A phenylalanine on a target loop marks one end of this binding site, which stretches across to a helix rich in charged side chains. The target is a probable methylated-DNA--protein-cysteine methyltransferase from Megamimivirinae, and the binder is a 66-residue helical miniprotein.

Target sequence: MKIEIIETKIGLVKIIYDDTQTKIISVMFIDSSKIKPVKNSLSGLHKYFKGQNDYFTNLDLELKGTPFQRKVWKQILEIPFGETRTYSDIAMAIGNPKAVRAVANACGANPIAIIVPCHRVVGKNNDGGYEYGLEKKLWLLDFEKKNTQ

Starting binder: ESARERRRRAILFFFRQFVKLAMHEGEELTLASIRRKLRRFARANGVDDDEEIEELLAEFLRQMAQ

Co-folded model of the target and the binder:
């Protein structure tokens, strides 16, 4: 496995690749690292933090999870930069409108933060939760609104 | 690289990940269903021109044939 750290305005982001460096396995916010941050990540994620609303990576994603989790993540991938959907919207889209709490749990199990944009899923009357804290979620949402082309 | 080119590559990247998850679920994908889903993705990302959507489809299919 290869590991990269990028330094962002809201903290360190750890990126884990497979052995061949053709897939991204994990993206997570972390508190500290002994690994020196890079300016230009193989993932391209540093471009997102520069405000590119058409950010992409040339690497595939390794999204391992339960069938239910994968259904949720598939729907999340459809949410454009600068937009949001509710947990209820996602539950309806996967054909299980009553599974709102399960959808929220699947969002929290997302192994590839930011690129699979679970931060874009919110509650109907609230901002919802975020695995890395509501403060980071709100920053990402505001950042994306400000950088919508 | 132009903003248009970046947007098109971003659409194709996210659509490829979407399709890979759909295949992992055992979803049967026909050309018609792929076109319909890609059109939805493209429109959500600001590409509403049918000719450009067909170009994206052709590129997606070429990538999948590799």
């Amino acid at each position: 496995m290869k590991i990269e750290i990028i330094e962002t305005k809201i903290g360190l982001v750890k990126i884990i690749y497979d052995d061949t460096q053709t897939k991204i396995i994990s993206v997570m916010f972390i508190d500290s690292s002994k690994i020196k941050p890079v300016k230009n990540s193989l993932s391209g994620l540093h471009k997102y933090f520069k405000g590119q609303n058409d950010y992409f990576t040339n690497l595939d994603l390794e999204l391992k999870g339960t069938p239910f989790q994968r259904k949720v993540w598939k729907q999340i991938l459809e949410i454009p930069f600068g937009e949001t959907r509710t947990y209820s919207d996602i539950a309806m889209a996967i054909g299980n409108p009553k599974a709102v709490r399960a959808v929220a749990n699947a969002c929290g199990a997302n192994p590839i933060a930011i690129i699979v944009p679970c931060h874009r899923v919110v509650g109907k009357n609230n901002d919802g939760g975020y695995e890395y804290g509501l403060e980071k979620k709100l920053w990402l949402l505001d950042f994306e609104k400000k950088n919508t082309q | 690289e132009s903003a248009r080119e970046r947007r098109r590559r971003a659409i194709l990247f996210f659509f490829r990940q979407f399709v890979k998850l759909a295949m992992h679920e055992g979803e049967e994908l026909t050309l018609a269903s792929i076109r319909r889903k890609l059109r939805r993705f493209a429109r959500a990302n600001g590409v509403d021109d049918d000719e450009e959507i067909e170009e994206l489809l052709a590129e997606f299919l070429r990538q999948m044939a590799q």

Every structure and binding effect here is computed, not measured. Substitutions are always in the binder, and the partners they contact belong to the target.

## Candidate 1

The binder's His24, on its first helix, rests against the target's Arg70. Does glutamate in place of His24 enhance predicted binding?

Yes, and this becomes the current lead. Glu24 forms a salt bridge with Arg70, which probably outweighs the loss of the binder's Lys20 bridge to Asp60.

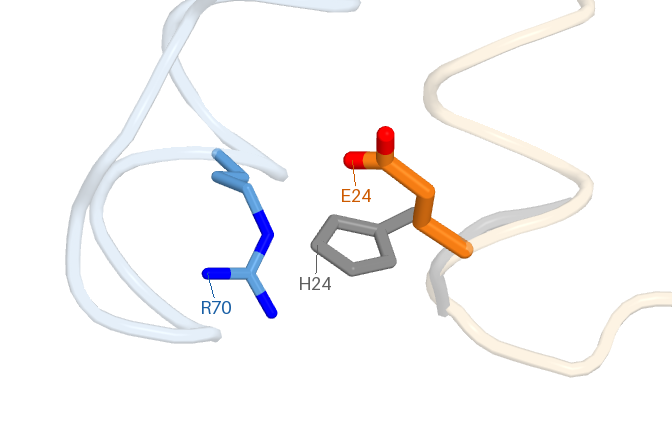
Glutamate (orange) in place of His24 (gray), with the target's Arg70 (blue). Only one of the repeated predictions is pictured each time, with dashes for its possible hydrogen bonds; the text goes by what most predictions agree on, which may be fewer bonds.

## Candidate 2

Ala10 sits against Asp54, while Arg7 grazes Asp54 and Glu27 grazes Lys74. Are lysine in place of Arg7, glutamate in place of Ala10 and aspartate in place of Glu27 a help, a hindrance or neither?

A large predicted hindrance. No reliable complex emerges. Glu10 may repel Asp54, though its effect is not isolated.

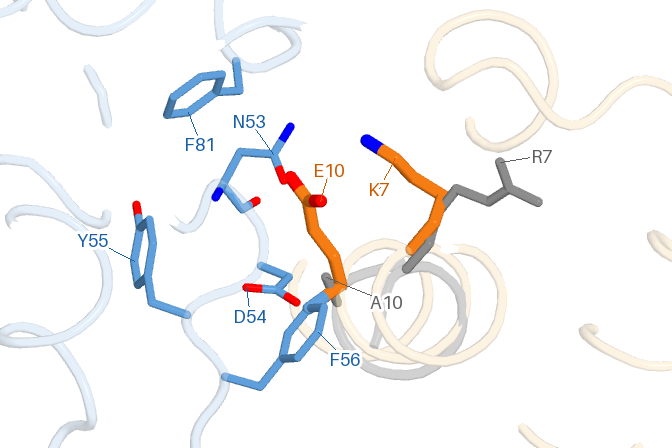
Glutamate in place of Ala10 and lysine in place of Arg7, near the target's Asp54.

## Candidate 3

Phe14 lies against Leu77 and Ile115. Which way does predicted affinity move with valine in place of Phe14?

Sharply downward. The binder finds no convincing placement, probably because valine is too short to reach this hydrophobic pair.

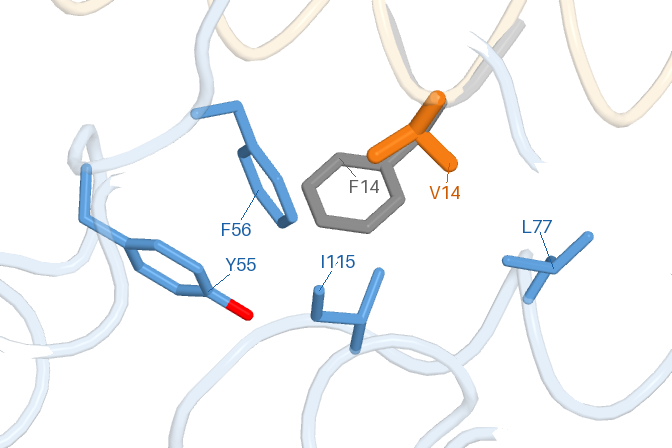
Valine in place of Phe14, with the target's Leu77 and Ile115.

## Candidate 4

Phe13 contacts Thr57, Leu61 and Ile115, Glu27 skims Lys74, and Phe41 meets Leu77 and Glu78. Would skipping proline in place of Phe13, aspartate in place of Glu27 and isoleucine in place of Phe41 mean missing a better binder?

No, predicted binding declines steeply. The binding geometry is uncertain, but proline may both distort the first helix and leave hydrophobic surface uncovered.

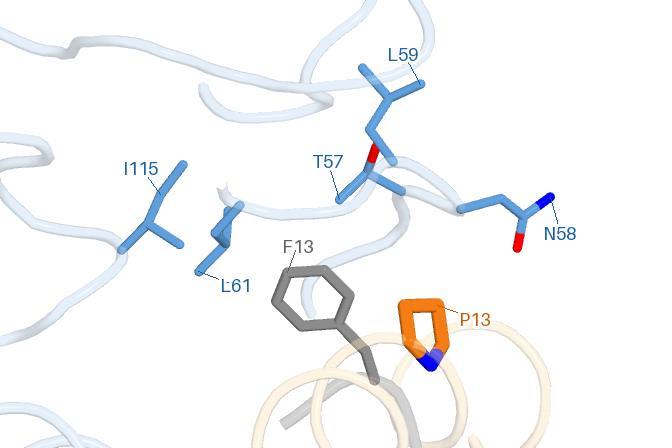
Proline in place of Phe13, with the target's Thr57, Leu61 and Ile115.

## Candidate 5

Glu1 brushes Phe56, Ala22 brushes Lys74, and Phe41 covers Leu77 and Glu78. Would you keep or drop phenylalanine in place of Glu1, glutamine in place of Ala22 and aspartate in place of Phe41?

Drop them; modelled binding suffers badly. With no trustworthy structure, repulsion between Asp41 and the target's Glu78 is only a suspicion.

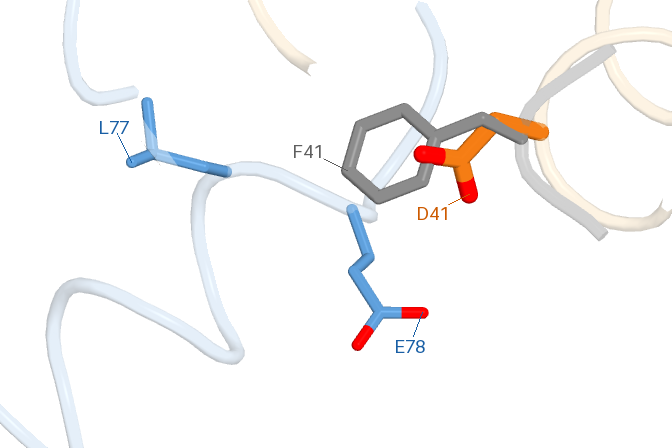
Aspartate in place of Phe41, overlaid on the earlier pose beside the target's Leu77 and Glu78.

## Candidate 6

Glu24 pairs with Arg70. Does tyrosine in place of Glu24 weaken or strengthen the predicted association?

It weakens it. Tyrosine leans on Arg70 but cannot form the salt bridge, suggesting that charge matters more here than bulk.

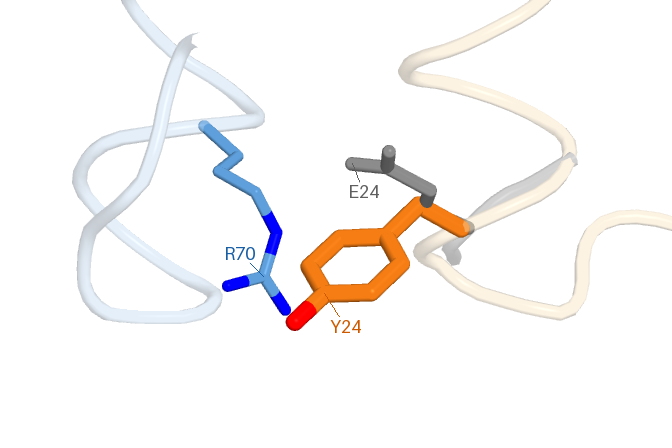
Tyrosine in place of Glu24, with the target's Arg70.

## Candidate 7

Arg9 contacts Phe56, Phe18 contacts Lys74 and Glu78, and Ala44 grazes Pro80 and Glu83. Is binding enhanced by tyrosine in place of Arg9, isoleucine in place of Phe18 and isoleucine in place of Ala44?

Yes, in the prediction, and all three enter the current lead. Tyr9 meets Tyr55, Ile18 adds Leu77 to that position's partners, and Ile44 remains peripheral. Branched isoleucine may fit the target helix better, but no substitution can be credited alone.

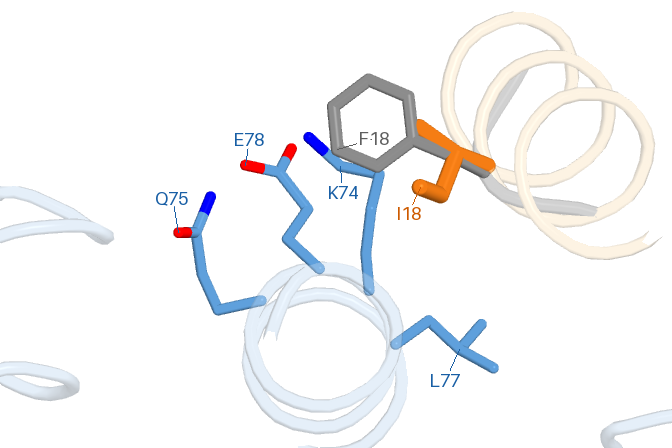
Isoleucine in place of Phe18, with the target's Lys74, Leu77 and Glu78.

## Candidate 8

Ala10 touches Asp54; Phe13 touches Phe56, Thr57, Leu61 and Ile115; Leu21 touches Leu63, Arg70 and Lys74. What is your verdict on phenylalanine in place of Ala10 with alanine in place of both Phe13 and Leu21?

A major hindrance to computed binding. No dependable arrangement appears, plausibly because two hydrophobic anchors shrink while Phe10 crowds the target loop.

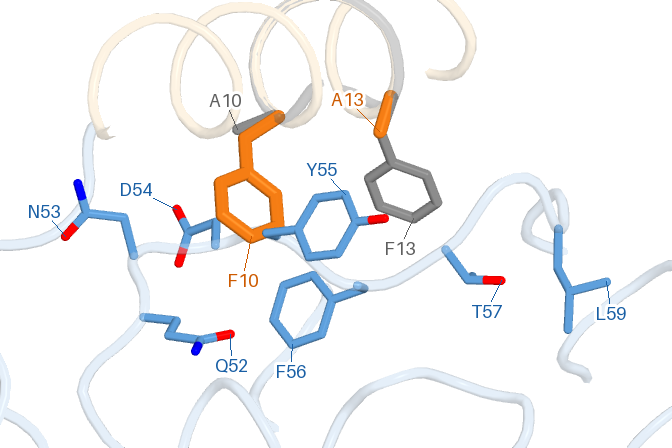
Alanine in place of Phe13 and phenylalanine in place of Ala10, overlaid on the earlier pose near the target's Asp54 and Phe56.

## Candidate 9

Ile18 nestles among Lys74, Leu77 and Glu78. Where does expected affinity go with alanine in place of Ile18?

Far downward. The complex is no longer modelled confidently. A lone methyl group probably cannot cover Leu77 and the nonpolar stems of its charged neighbors.

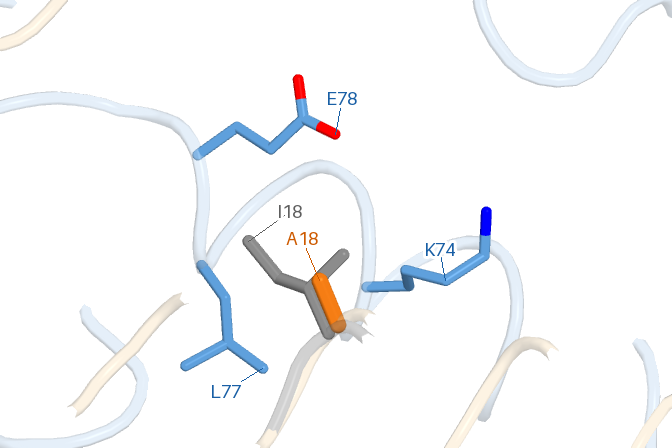
Alanine in place of Ile18, overlaid on the earlier pose with the target's Lys74, Leu77 and Glu78.

## Candidate 10

Glu1 skims Tyr55, Tyr9 rests on it, and Ala10 meets Asp54. Would passing over tyrosine in place of Glu1, arginine in place of Tyr9 and serine in place of Ala10 mean missing a better binder?

Yes, it is predicted to bind far better and becomes the current lead. Tyr1 and Arg9 both lie against Phe56, while Ser10 keeps Asp54 and hydrogen-bonds to the backbone of Tyr55. The binder's Phe14 also gains Tyr55 and Ile115. Fuller engagement of the target loop may explain the joint gain.

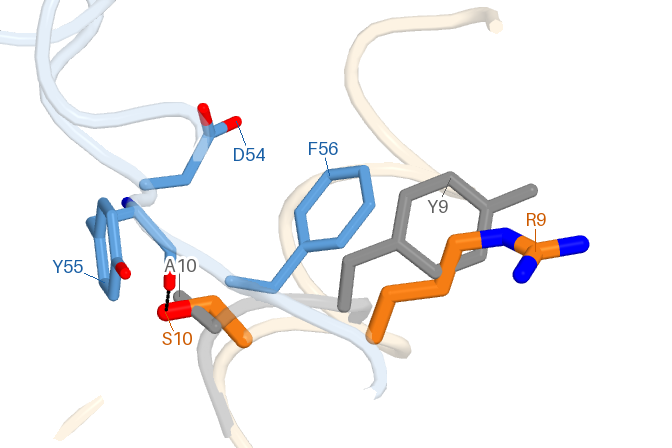
Serine in place of Ala10 and arginine in place of Tyr9, with the target's Asp54, Tyr55 and Phe56.

## Candidate 11

Ala3 and Arg7 just reach Asp54, while Arg16 bridges to Asp60 and hydrogen-bonds to the Leu59 backbone. Would you keep or drop serine in place of Ala3, glycine in place of Arg7 and alanine in place of Arg16?

Drop them; predicted binding suffers greatly. Ser3 and Ala16 make no lasting contact, and Gly7 only grazes Asp54. Losing Arg16's bonds is a likely cause, and glycine may also loosen the helix.

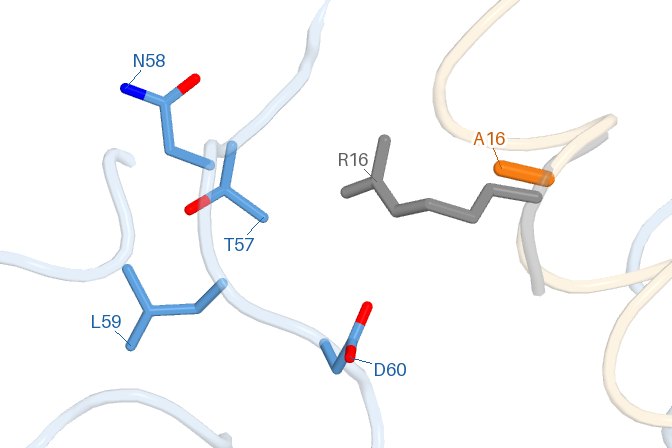
Alanine in place of Arg16, with the target's Leu59 and Asp60.

## Candidate 12

Arg9 contacts Phe56, Ser10 holds Asp54 and Tyr55, and Ile18 meets Lys74, Leu77 and Glu78. Do aspartate in place of Arg9, alanine in place of Ser10 and lysine in place of Ile18 weaken or strengthen the association?

They greatly weaken it in the model, leaving no credible pose. Lys18 may put charge against the target's Leu77 and Lys74, while Asp9 could be unwelcome near Asp54.

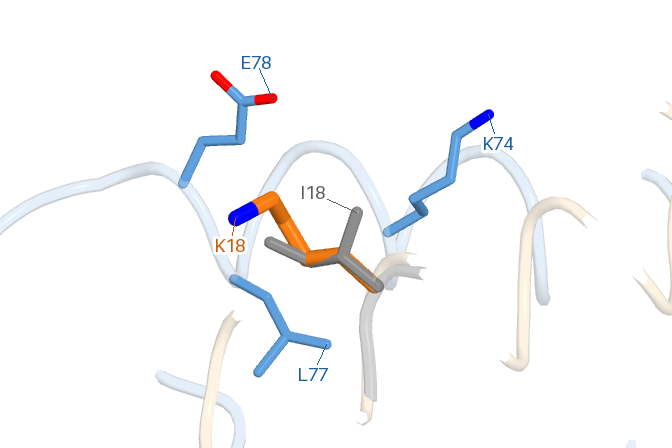
Lysine in place of Ile18, with the target's Lys74, Leu77 and Glu78.

## Candidate 13

Gln17 hydrogen-bonds to Asp60 and the Leu61 backbone, while Arg9 and Ser10 engage Asp54 through Phe56. Is binding enhanced by leucine in place of both Arg9 and Ser10, plus tyrosine in place of Gln17?

No, predicted binding is much diminished. The placement is unresolved, but bulkier side chains at positions 10 and 17 would plausibly disrupt close hydrogen bonds.

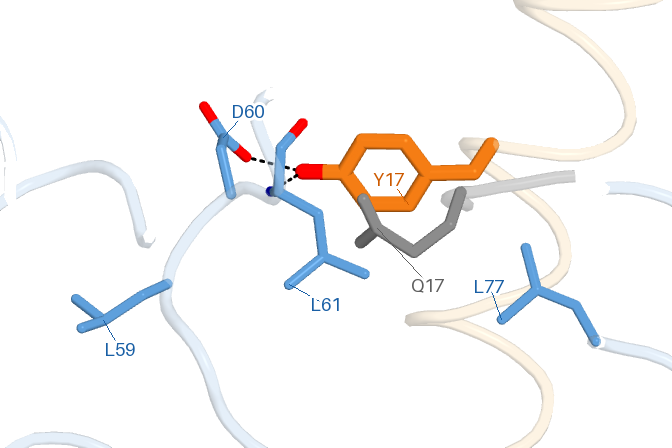
Tyrosine in place of Gln17, with the target's Asp60 and Leu61.

## Candidate 14

Glu24 still bridges to Arg70. Is arginine in place of Glu24 a help, a hindrance or neither?

A predicted hindrance. Arg24 hydrogen-bonds to the Leu63 backbone but presses against Arg70, and the binder's Glu25 loses its bridge to Lys74. Like charges probably cost more than the new bond returns.

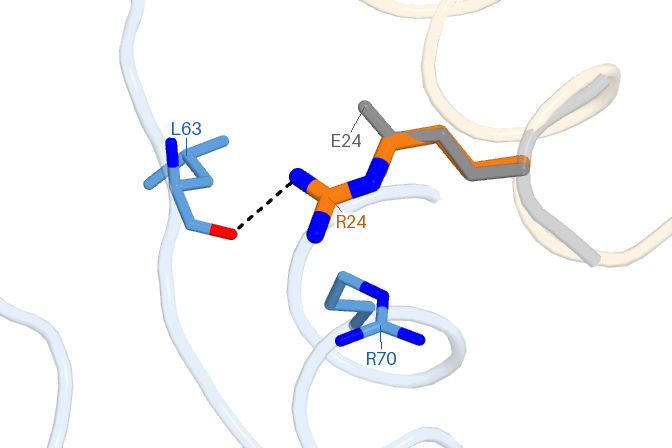
Arginine in place of Glu24, with the target's Leu63 and Arg70.

## Candidate 15

Arg16 holds Leu59 and Asp60, Glu25 touches Lys71 and bridges to Lys74, and Ile44 now rests on Pro80. Which way does affinity move with leucine in place of Arg16, aspartate in place of Glu25 and tyrosine in place of Ile44?

Steeply downward, as computed. Leu16 has no stable partner, Asp25 retains only Lys71, and Tyr44 merely skims the surface. The lost salt bridges are the likeliest explanation.

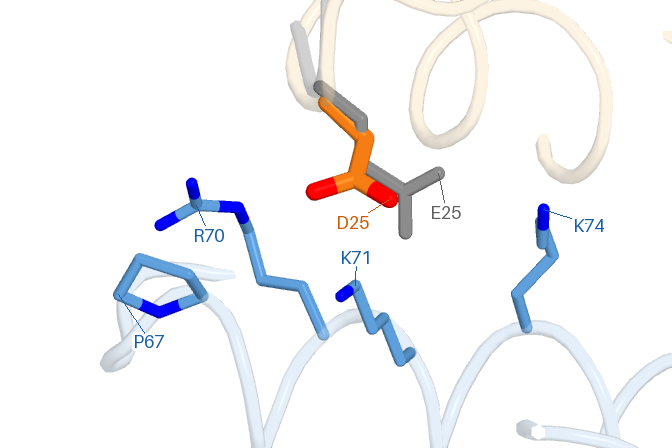
Aspartate in place of Glu25, with the target's Lys71 and Lys74.

## Candidate 16

Leu21 contacts Leu63, Arg70 and Lys74, Arg40 pairs with Glu78, and Ile44 touches Pro80. Would discarding glutamine in place of Leu21, lysine in place of Arg40 and histidine in place of Ile44 forfeit a better binder?

No, expected binding falls heavily. No reliable contacts are available to explain it, though polar Gln21 may suit leucine's nonpolar niche poorly.

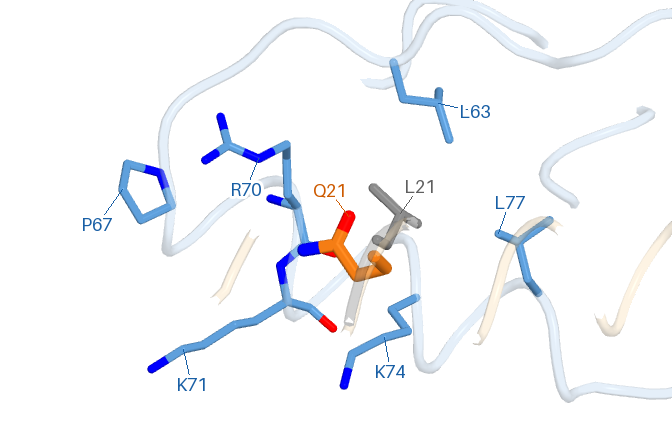
Glutamine in place of Leu21, overlaid on the earlier pose with the target's Leu63, Arg70 and Lys74.

## What the target favors

Candidate 10 is the overall best, predicted to bind far better than the start. It differs by Tyr1, Ser10, Ile18, Glu24 and Ile44.

Its sequence: YSARERRRRSILFFFRQIVKLAMEEGEELTLASIRRKLRRFARINGVDDDEEIEELLAEFLRQMAQ

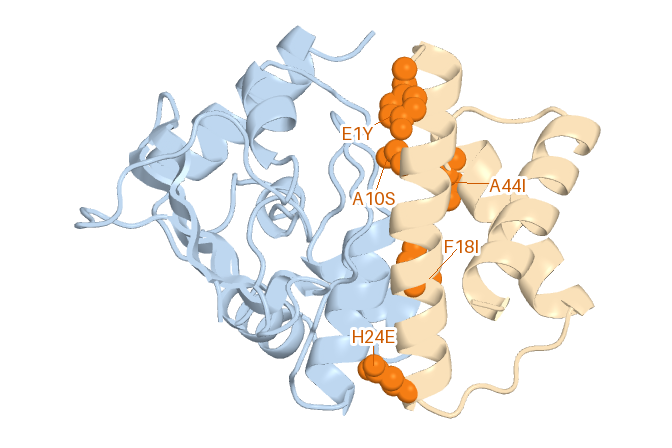
The final complex, with the target pale blue, the binder pale orange and side chains changed from the start as orange spheres.

The predictions favor a first helix with large hydrophobic side chains at binder positions 13, 14, 18 and 21, facing the target's Leu61, Leu63, Leu77 and Ile115. The evidence is clearest at 14 and 18, where shrinking either alone is very costly.

Around that core, they favor complementary charge, best shown by glutamate at 24 opposite Arg70. Combined substitutions suggest, less firmly, keeping Arg16 for Asp60, Glu25 for Lys74, and the second helix's Arg40 and Phe41 for Glu78. They likewise favor Tyr1 and Arg9 against Phe56, with small Ser10 and polar Gln17 hydrogen-bonding to the target's backbone.

They argue against trimming or charging the hydrophobic core, placing bulk or acid at position 10, setting a positive charge beside Arg70, and putting proline or glycine in the first helix.